# Reading a nanobody's interface with a TadE family protein

The target is a TadE family protein from Kocuria, possibly a single domain of it.

Target sequence: MPLLLALLLGIVEFGRAYNVQISLTHAARETARTMAIDNVWGDAVSQGRTAAPSVALATGDFTAVPAVCIPGQQISVTVTHELVTITGITDGLTLTGKAAMRCGG

Starting nanobody, numbered sequentially along the chain: QVKLEESGGGLVQAGGSLRLSCAASGSDVSFEQVGWFRQAPGKEREFVADIIIKNDDTYYADSVKGRFTIYRDNYKNTVYLQMNSLKPEDTAVYYCNAKASETLGLYWGQGTQVTVSS

Computed backbone of the complex, before any changes:
């Protein structure tokens, strides 16, 4: 019984992490897309947060490198989120979504 | 009002070194990202380097990788750009750029001239 429960919890934890990972990548892509078009960070972060409504993302979870879009150059957006595990073994596990777009200009 | 002050620019011979400083003054605004951009005459502004304050991650343009180092001083709230092995192609006005944590606003310094002679 205890071993089977541990295996089931492991499967659940993996599925949760995978779904969060997909959401972070989606948020990063939307933020990068908005930056490439409008080059306004506040708006881009807002769009990224809207693209991942099931994950509670703060504005500080978003980072762009470089910080502004330069026409013809690439911008890379990274979104991070700490996952709280059901087992508690990996509390503070940070998942990362990343996307890049070429800036308009 | 938040004010970014660049310093450390000047004239140096090729192969030499300079250290640029960017200090914030007159503000209680927290910054989450500080970096450097440069613009040579007749060219578009280009990214040089930046640092993410929360974790000290650094990023560099390919043209400066291995020669320039960005770092910060926790005690002075100052970000430095150490430029080594300078080339005439590095000649430009260097601008400090900072992104505020809460407002997500961008701040630029006035620029400091770096001239590398052959």
């Amino acid at each position: 019984m205890p071993l089977l429960l541990a295996l089931l919890l492991g499967i659940v934890e993996f599925g949760r992490a995978y779904n969060v990972q997909i959401s972070l990548t989606h948020a990063a892509r939307e933020t990068a897309r908005t930056m490439a078009i409008d080059n306004v960070w506040g708006d881009a972060v807002s769009q990224g947060r809207t693209a991942a409504p099931s994950v509670a993302l703060a504005t500080g979870d978003f980072t762009a490198v470089p910080a502004v879009c330069i026409p013809g150059q690439q911008i890379s957006v990274t979104v991070t989120h700490e996952l709280v595990t059901i087992t508690g073994i990996t509390d503070g596990l940070t998942l990362t979504g990343k996307a890049a777009m070429r800036c308009g200009g | 009002q938040v004010k970014l002050e660049e310093s450390g620019g000047g004239l140096v011979q090729a192969g030499g070194s300079l250290r640029l400083s960017c200090a914030a003054s007159g503000s209680d605004v927290s910054f989450e990202q500080v970096g450097w951009f440069r613009q040579a005459p007749g060219k578009e502004r280009e990214f040089v380097a930046d640092i993410i304050i929360k974790n000290d991650d650094t990023y560099y343009a390919d043209s400066v990788k291995g020669r320039f180092t960005i770092y910060r001083d926790n005690y002075k709230n100052t970000v430095y750009l150490q430029m080594n092995s300078l080339k005439p192609e590095d000649t430009a006005v260097y601008y400090c750029n900072a992104k505020a944590s809460e407002t997500l606003g961008l701040y630029w310094g006035q620029g400091t001239q770096v001239t590398v002679s052959s």

Every structure here is computed, and every gain, loss or tie is an estimate rather than a measurement.

## The loops along target residues 63 to 68

The binder's Asp50 grazes target residues Ala64 to Ala67, while its Leu106 rests on target Val68. What happens with Asp50Asn and Leu106Gly together?

Prediction: The variant comes out far behind the starting design, with no reliable placement on the target. Glycine removes a hydrophobic side chain, which may matter, but the two mutations cannot be separated.

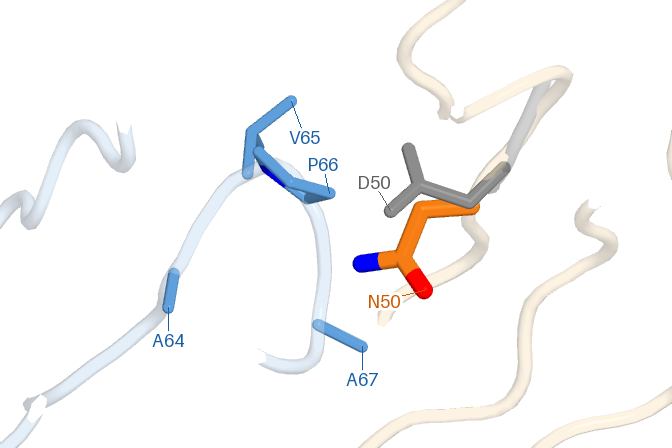
Asp50Asn beside target Ala64 to Ala67, with the old side chain gray, the new one orange and target residues blue. Dashes in these pictures mark polar contacts in a single prediction; the text follows the consensus of the predictions, so the two can differ.

In CDR1, Gln33 hydrogen-bonds to the backbone of target Ala64 and lies against Ala67. How does Gln33Asn compare?

Prediction: It is a poorer predicted binder, and its position is uncertain. Asparagine keeps the amide but is one carbon shorter, so it probably struggles to reach that backbone.

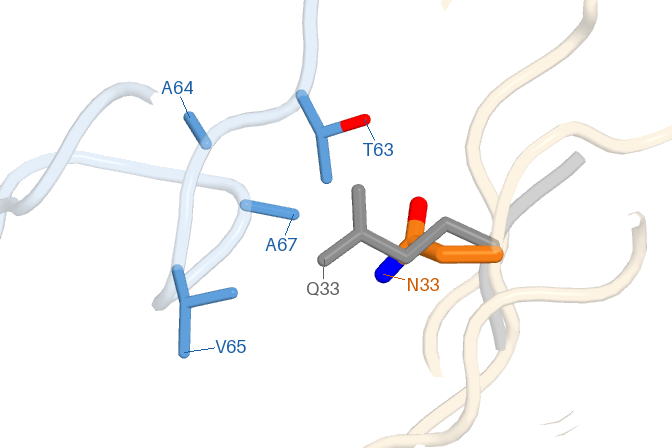
Gln33Asn, overlaid on the earlier pose, near target Thr63, Ala64, Val65 and Ala67.

Tyr59 in CDR2 leans on target Val65, and Ala100 in CDR3 has no consistent target contact. What do Tyr59Asn and Ala100Asp do together?

Prediction: The pair comes out ahead, and both mutations enter the working design. Asn59 still meets Val65 and Asp100 makes no lasting contact, so the contacts neither explain the gain nor show which mutation earns it.

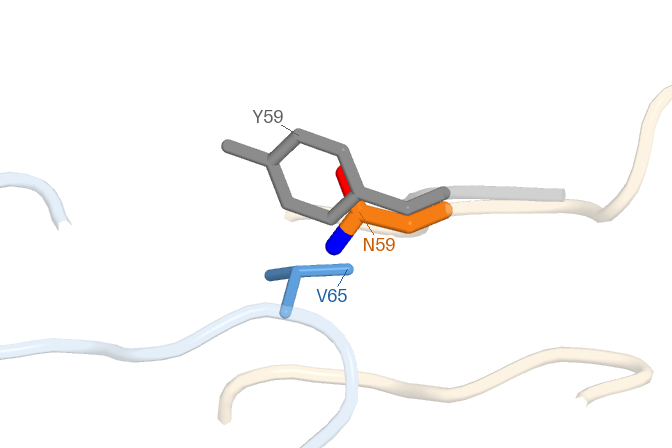
Tyr59Asn beside target Val65.

## Around target Trp41 and the neighboring strand

The binder's Lys99 lies against target Trp41 and Ala67. What does Lys99Trp change?

Prediction: The variant falls far behind the working design and finds no dependable pose. A broad, rigid ring may fit poorly where a slender, positively charged chain sat.

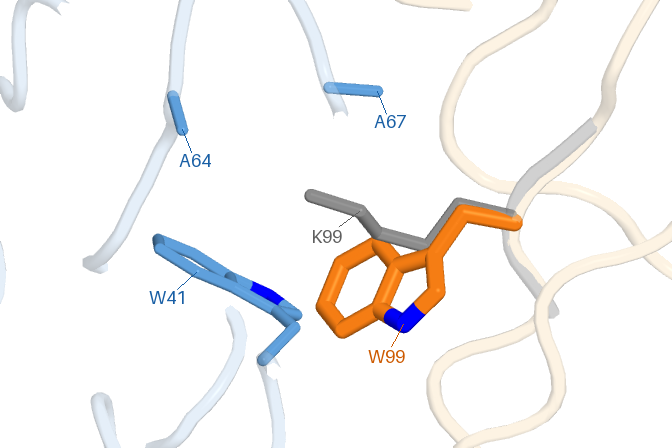
Lys99Trp, overlaid on the earlier pose, near target Trp41, Ala64 and Ala67.

Ile52 in CDR2 contacts target Thr63. Where does Ile52Phe land?

Prediction: It comes out about level, and Ile52 stays. The ring reaches both Thr63 and Val65, but the binder's Leu104 loses touch with target Thr59, so the changes may cancel.

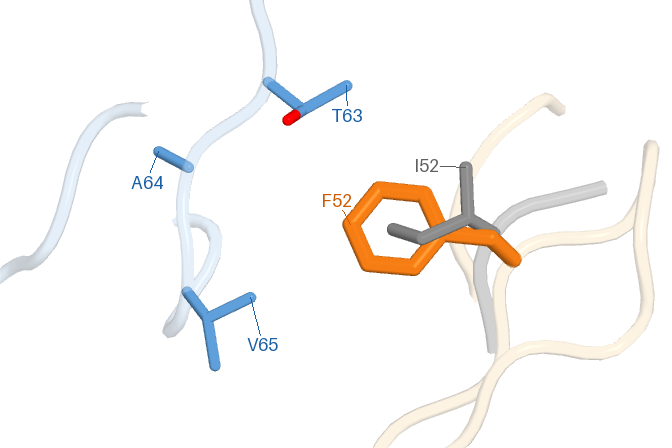
Ile52Phe beside target Thr63, Ala64 and Val65.

Asp50 brushes target Val65, Pro66 and Ala67, and Leu106 sits on target Val68. How do Asp50Ala and Leu106Gln fare together?

Prediction: This is a much poorer predicted binder, with no trustworthy pose. A polar amide may be a weak partner for valine, though the change at binder position 50 could equally be responsible.

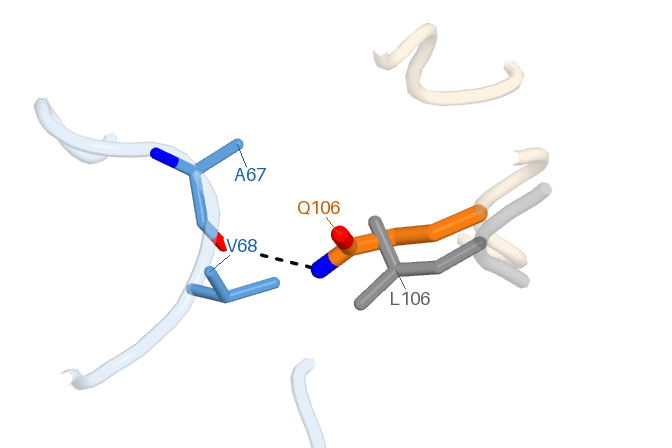
Leu106Gln beside target Ala67 and Val68.

Leu104 in CDR3 nestles among target Trp41, Gly42, Val45 and Thr59. What is the effect of Leu104Val?

Prediction: The variant drops far behind. Valine keeps Trp41 and Gly42 but loses Val45 and Thr59, suggesting that this patch needs reach as well as hydrophobicity.

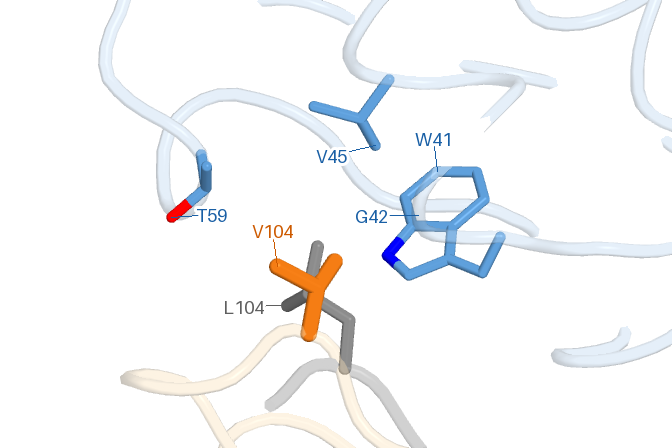
Leu104Val among target Trp41, Gly42, Val45 and Thr59.

Glu32 in CDR1 only skims target Trp41. What follows from Glu32Phe?

Prediction: Predicted binding is much poorer, and the nanobody has no clear placement. So light an original contact does not explain this, although added bulk or lost charge could disturb the loop.

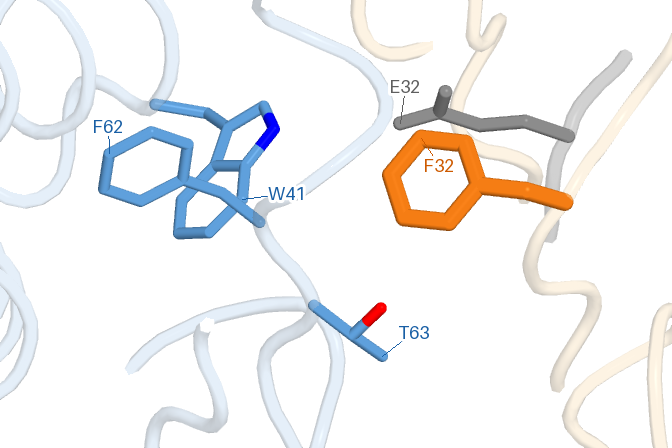
Glu32Phe near target Trp41, Phe62 and Thr63.

Lys99 still touches target Trp41 and Ala67. How does Lys99Arg compare?

Prediction: It is a better predicted binder and becomes the working design. Arg99 keeps the Trp41 contact and hydrogen-bonds to the backbone of Ala67. Its flat, charged tip suits both aromatic rings and backbone carbonyls, which probably accounts for the gain.

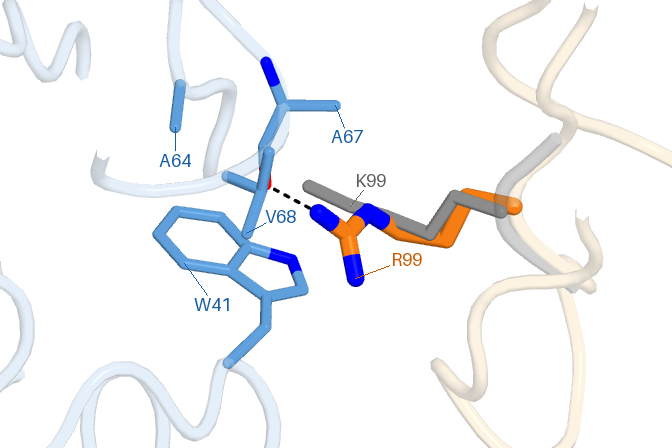
Lys99Arg beside target Trp41, Ala64, Ala67 and Val68.

## CDR3 against the target's helices and loop

Leu104 spans target Trp41, Gly42, Val45 and Thr59. What happens with Leu104Asn?

Prediction: The variant comes out far behind, and the new side chain holds only Trp41. Asparagine resembles leucine in shape, but its polar end is probably ill suited to this largely nonpolar patch.

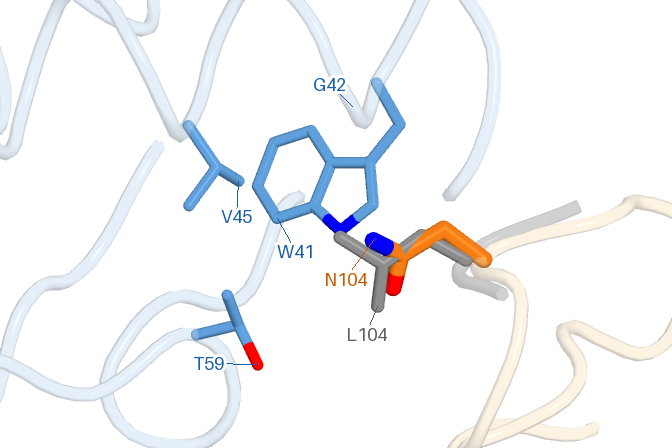
Leu104Asn among target Trp41, Gly42, Val45 and Thr59.

Ile52 meets target Thr63, while Leu104 covers the helical patch around target Trp41. What about Ile52Val with Leu104Ser?

Prediction: Together they make a much poorer predicted binder. Val52 hardly reaches Thr63, and Ser104 merely grazes Trp41 and Gly42. The other Leu104 variants make serine a likely contributor, but neither mutation is isolated here.

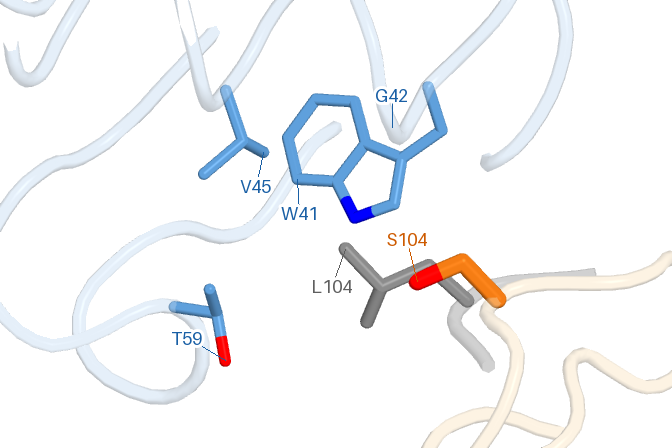
Leu104Ser near target Trp41, Gly42, Val45 and Thr59.

Leu106 rests on target Val68. How does Leu106Phe fare?

Prediction: It comes out behind. The ring touches Trp41 and Ala67 as well as Val68, but the binder's Leu104 loses target Val45. The extra bulk may nudge CDR3 out of its better fit.

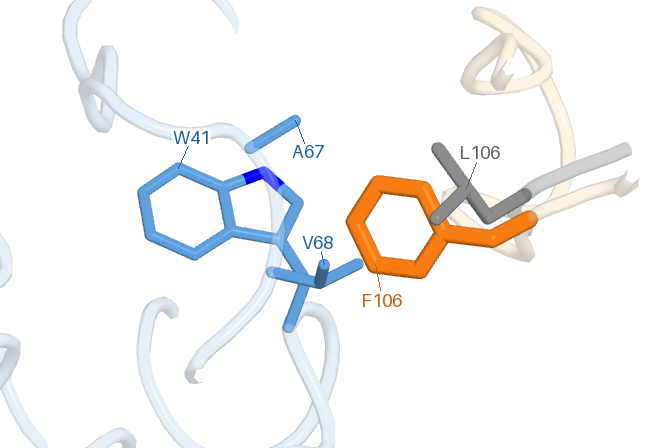
Leu106Phe beside target Trp41, Ala67 and Val68.

## CDR2 facing target Val65

Asp50 lightly touches target Val65, Pro66 and Ala67. What does Asp50Phe do?

Prediction: The variant trails by a wide margin, with no settled pose. There is probably too little room here for an aromatic ring.

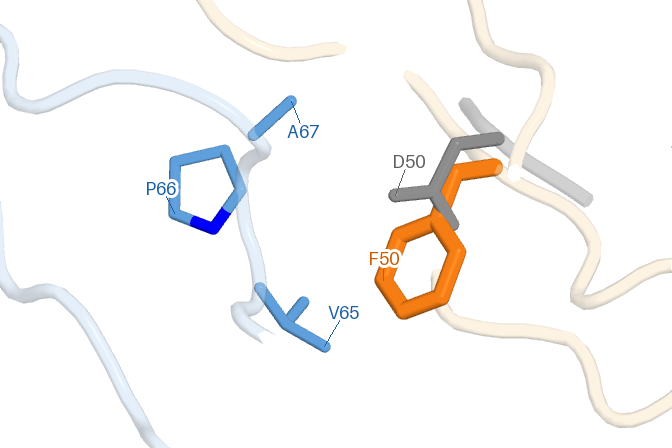
Asp50Phe beside target Val65, Pro66 and Ala67.

With Asp50 just brushing those same target residues, how does Asp50Thr compare?

Prediction: The two are roughly tied, so Asp50 remains. Threonine settles against Val65 without a clear benefit, suggesting that the negative charge is dispensable and a compact replacement can fit.

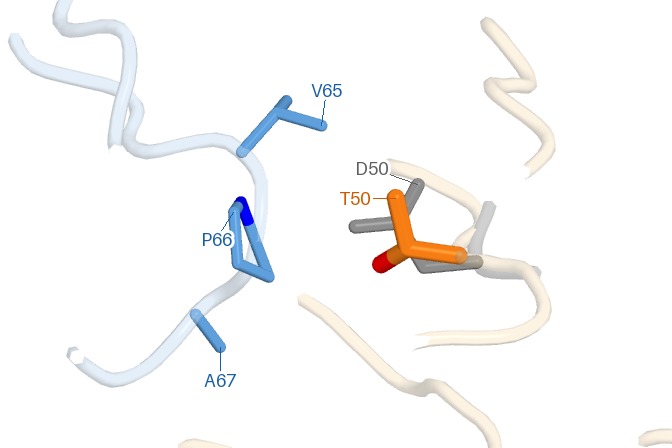
Asp50Thr beside target Val65, Pro66 and Ala67.

The binder's Asn59 sits against target Val65. What is the result of Asn59Leu?

Prediction: It is a much poorer predicted binder. Leucine still touches Val65, but framework residue Phe47 no longer does. Although leucine is a natural partner for valine, here it may displace a useful neighbor.

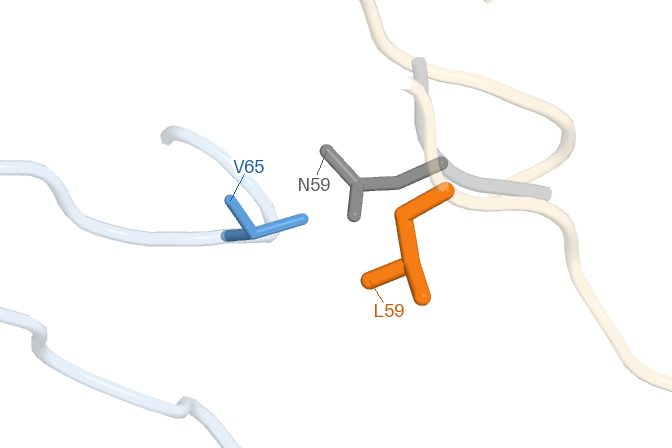
Asn59Leu beside target Val65.

Starting again from Asn59 on target Val65, what does Asn59Lys bring?

Prediction: This variant comes out behind. Lysine keeps the Val65 contact, so the contacts offer no explanation, though its length or charge may be unwelcome.

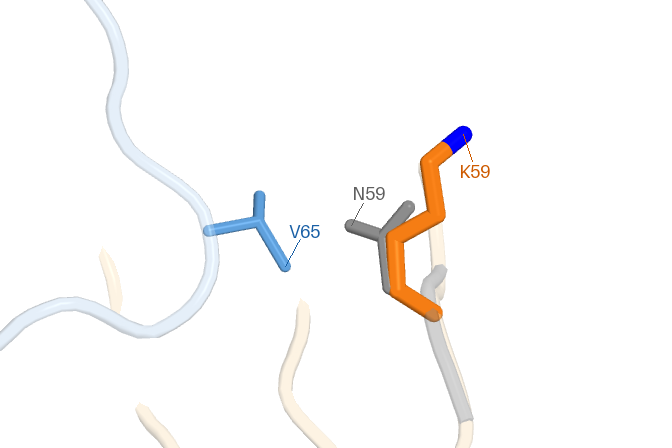
Asn59Lys beside target Val65.

## Between target Trp41 and Ala67

The binder's Arg99 lies on target Trp41 and hydrogen-bonds to the Ala67 backbone. How does Arg99His fare?

Prediction: It lands far behind and cannot be placed with confidence. Histidine is shorter and usually uncharged, so it probably cannot bridge both partners.

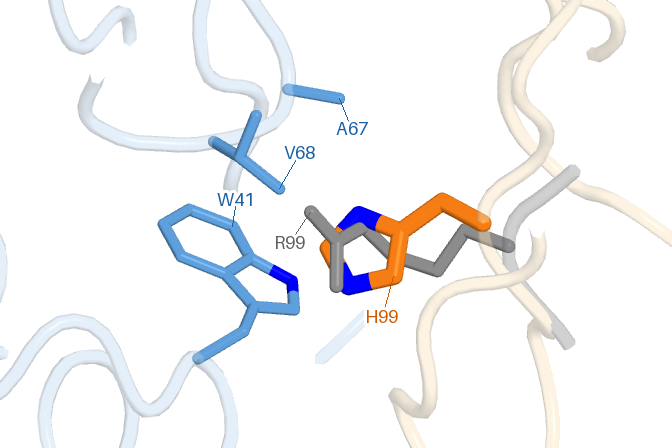
Arg99His near target Trp41, Ala67 and Val68.

Given Arg99's links to target Trp41 and Ala67, what happens with Arg99Ala?

Prediction: The variant is a much poorer predicted binder, again without a reliable pose. A methyl group offers little reach and no hydrogen bond, consistent with this site needing a long, positively charged chain.

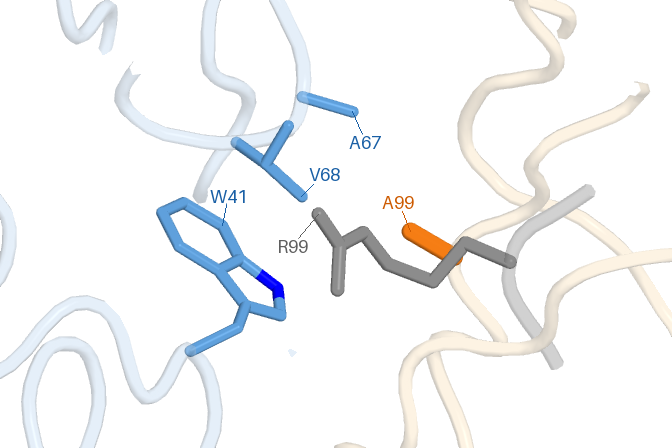
Arg99Ala near target Trp41, Ala67 and Val68.

## The whole interface

The best design carries Tyr59Asn, Lys99Arg and Ala100Asp. It comes out far ahead of the start in the prediction, with moderate confidence in the modelled interface.

Final sequence: QVKLEESGGGLVQAGGSLRLSCAASGSDVSFEQVGWFRQAPGKEREFVADIIIKNDDTNYADSVKGRFTIYRDNYKNTVYLQMNSLKPEDTAVYYCNARDSETLGLYWGQGTQVTVSS

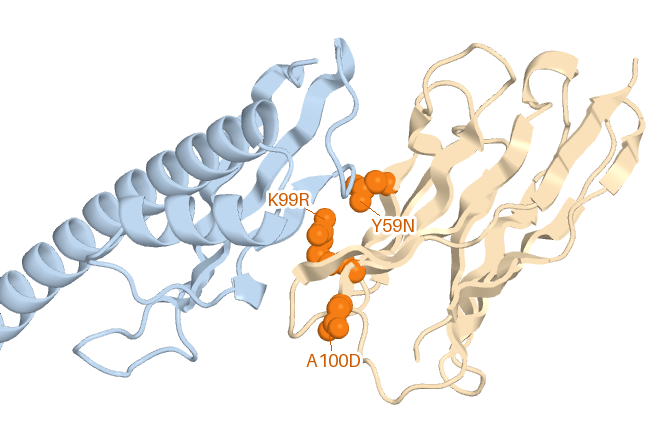
The final complex, with the target pale blue, the binder pale orange and side chains that differ from the start as orange spheres.

## What this target wants

The predictions favor a binder that combines nonpolar packing with hydrogen bonds to the target's backbone. In CDR3, that means arginine at 99 to link target Trp41 and Ala67, leucine at 104 to fill the patch reaching Val45 and Thr59, and leucine at 106 on Val68.

In CDR1, they favor glutamine at 33 for its reach to the target's Ala64 backbone. In CDR2, they favor compact aspartate or threonine at 50, isoleucine or phenylalanine at 52, and asparagine at 59, whose advantage over tyrosine is seen only alongside Asp100.

The binder's Lys54 also hydrogen-bonds to the backbone of target Gly60 in the final model, while framework residues Phe37, Phe47 and Trp108 cover target Val65, Pro66, Val68 and Ile70. None of these binder positions is varied, so their preferences are untested.

The predictions disfavor aromatic rings at binder positions 32, 50, 99 and 106, shorter side chains at 33, 99 and 104, and leucine or lysine at 59. Extra contacts are worth little here when they come at a neighbor's expense.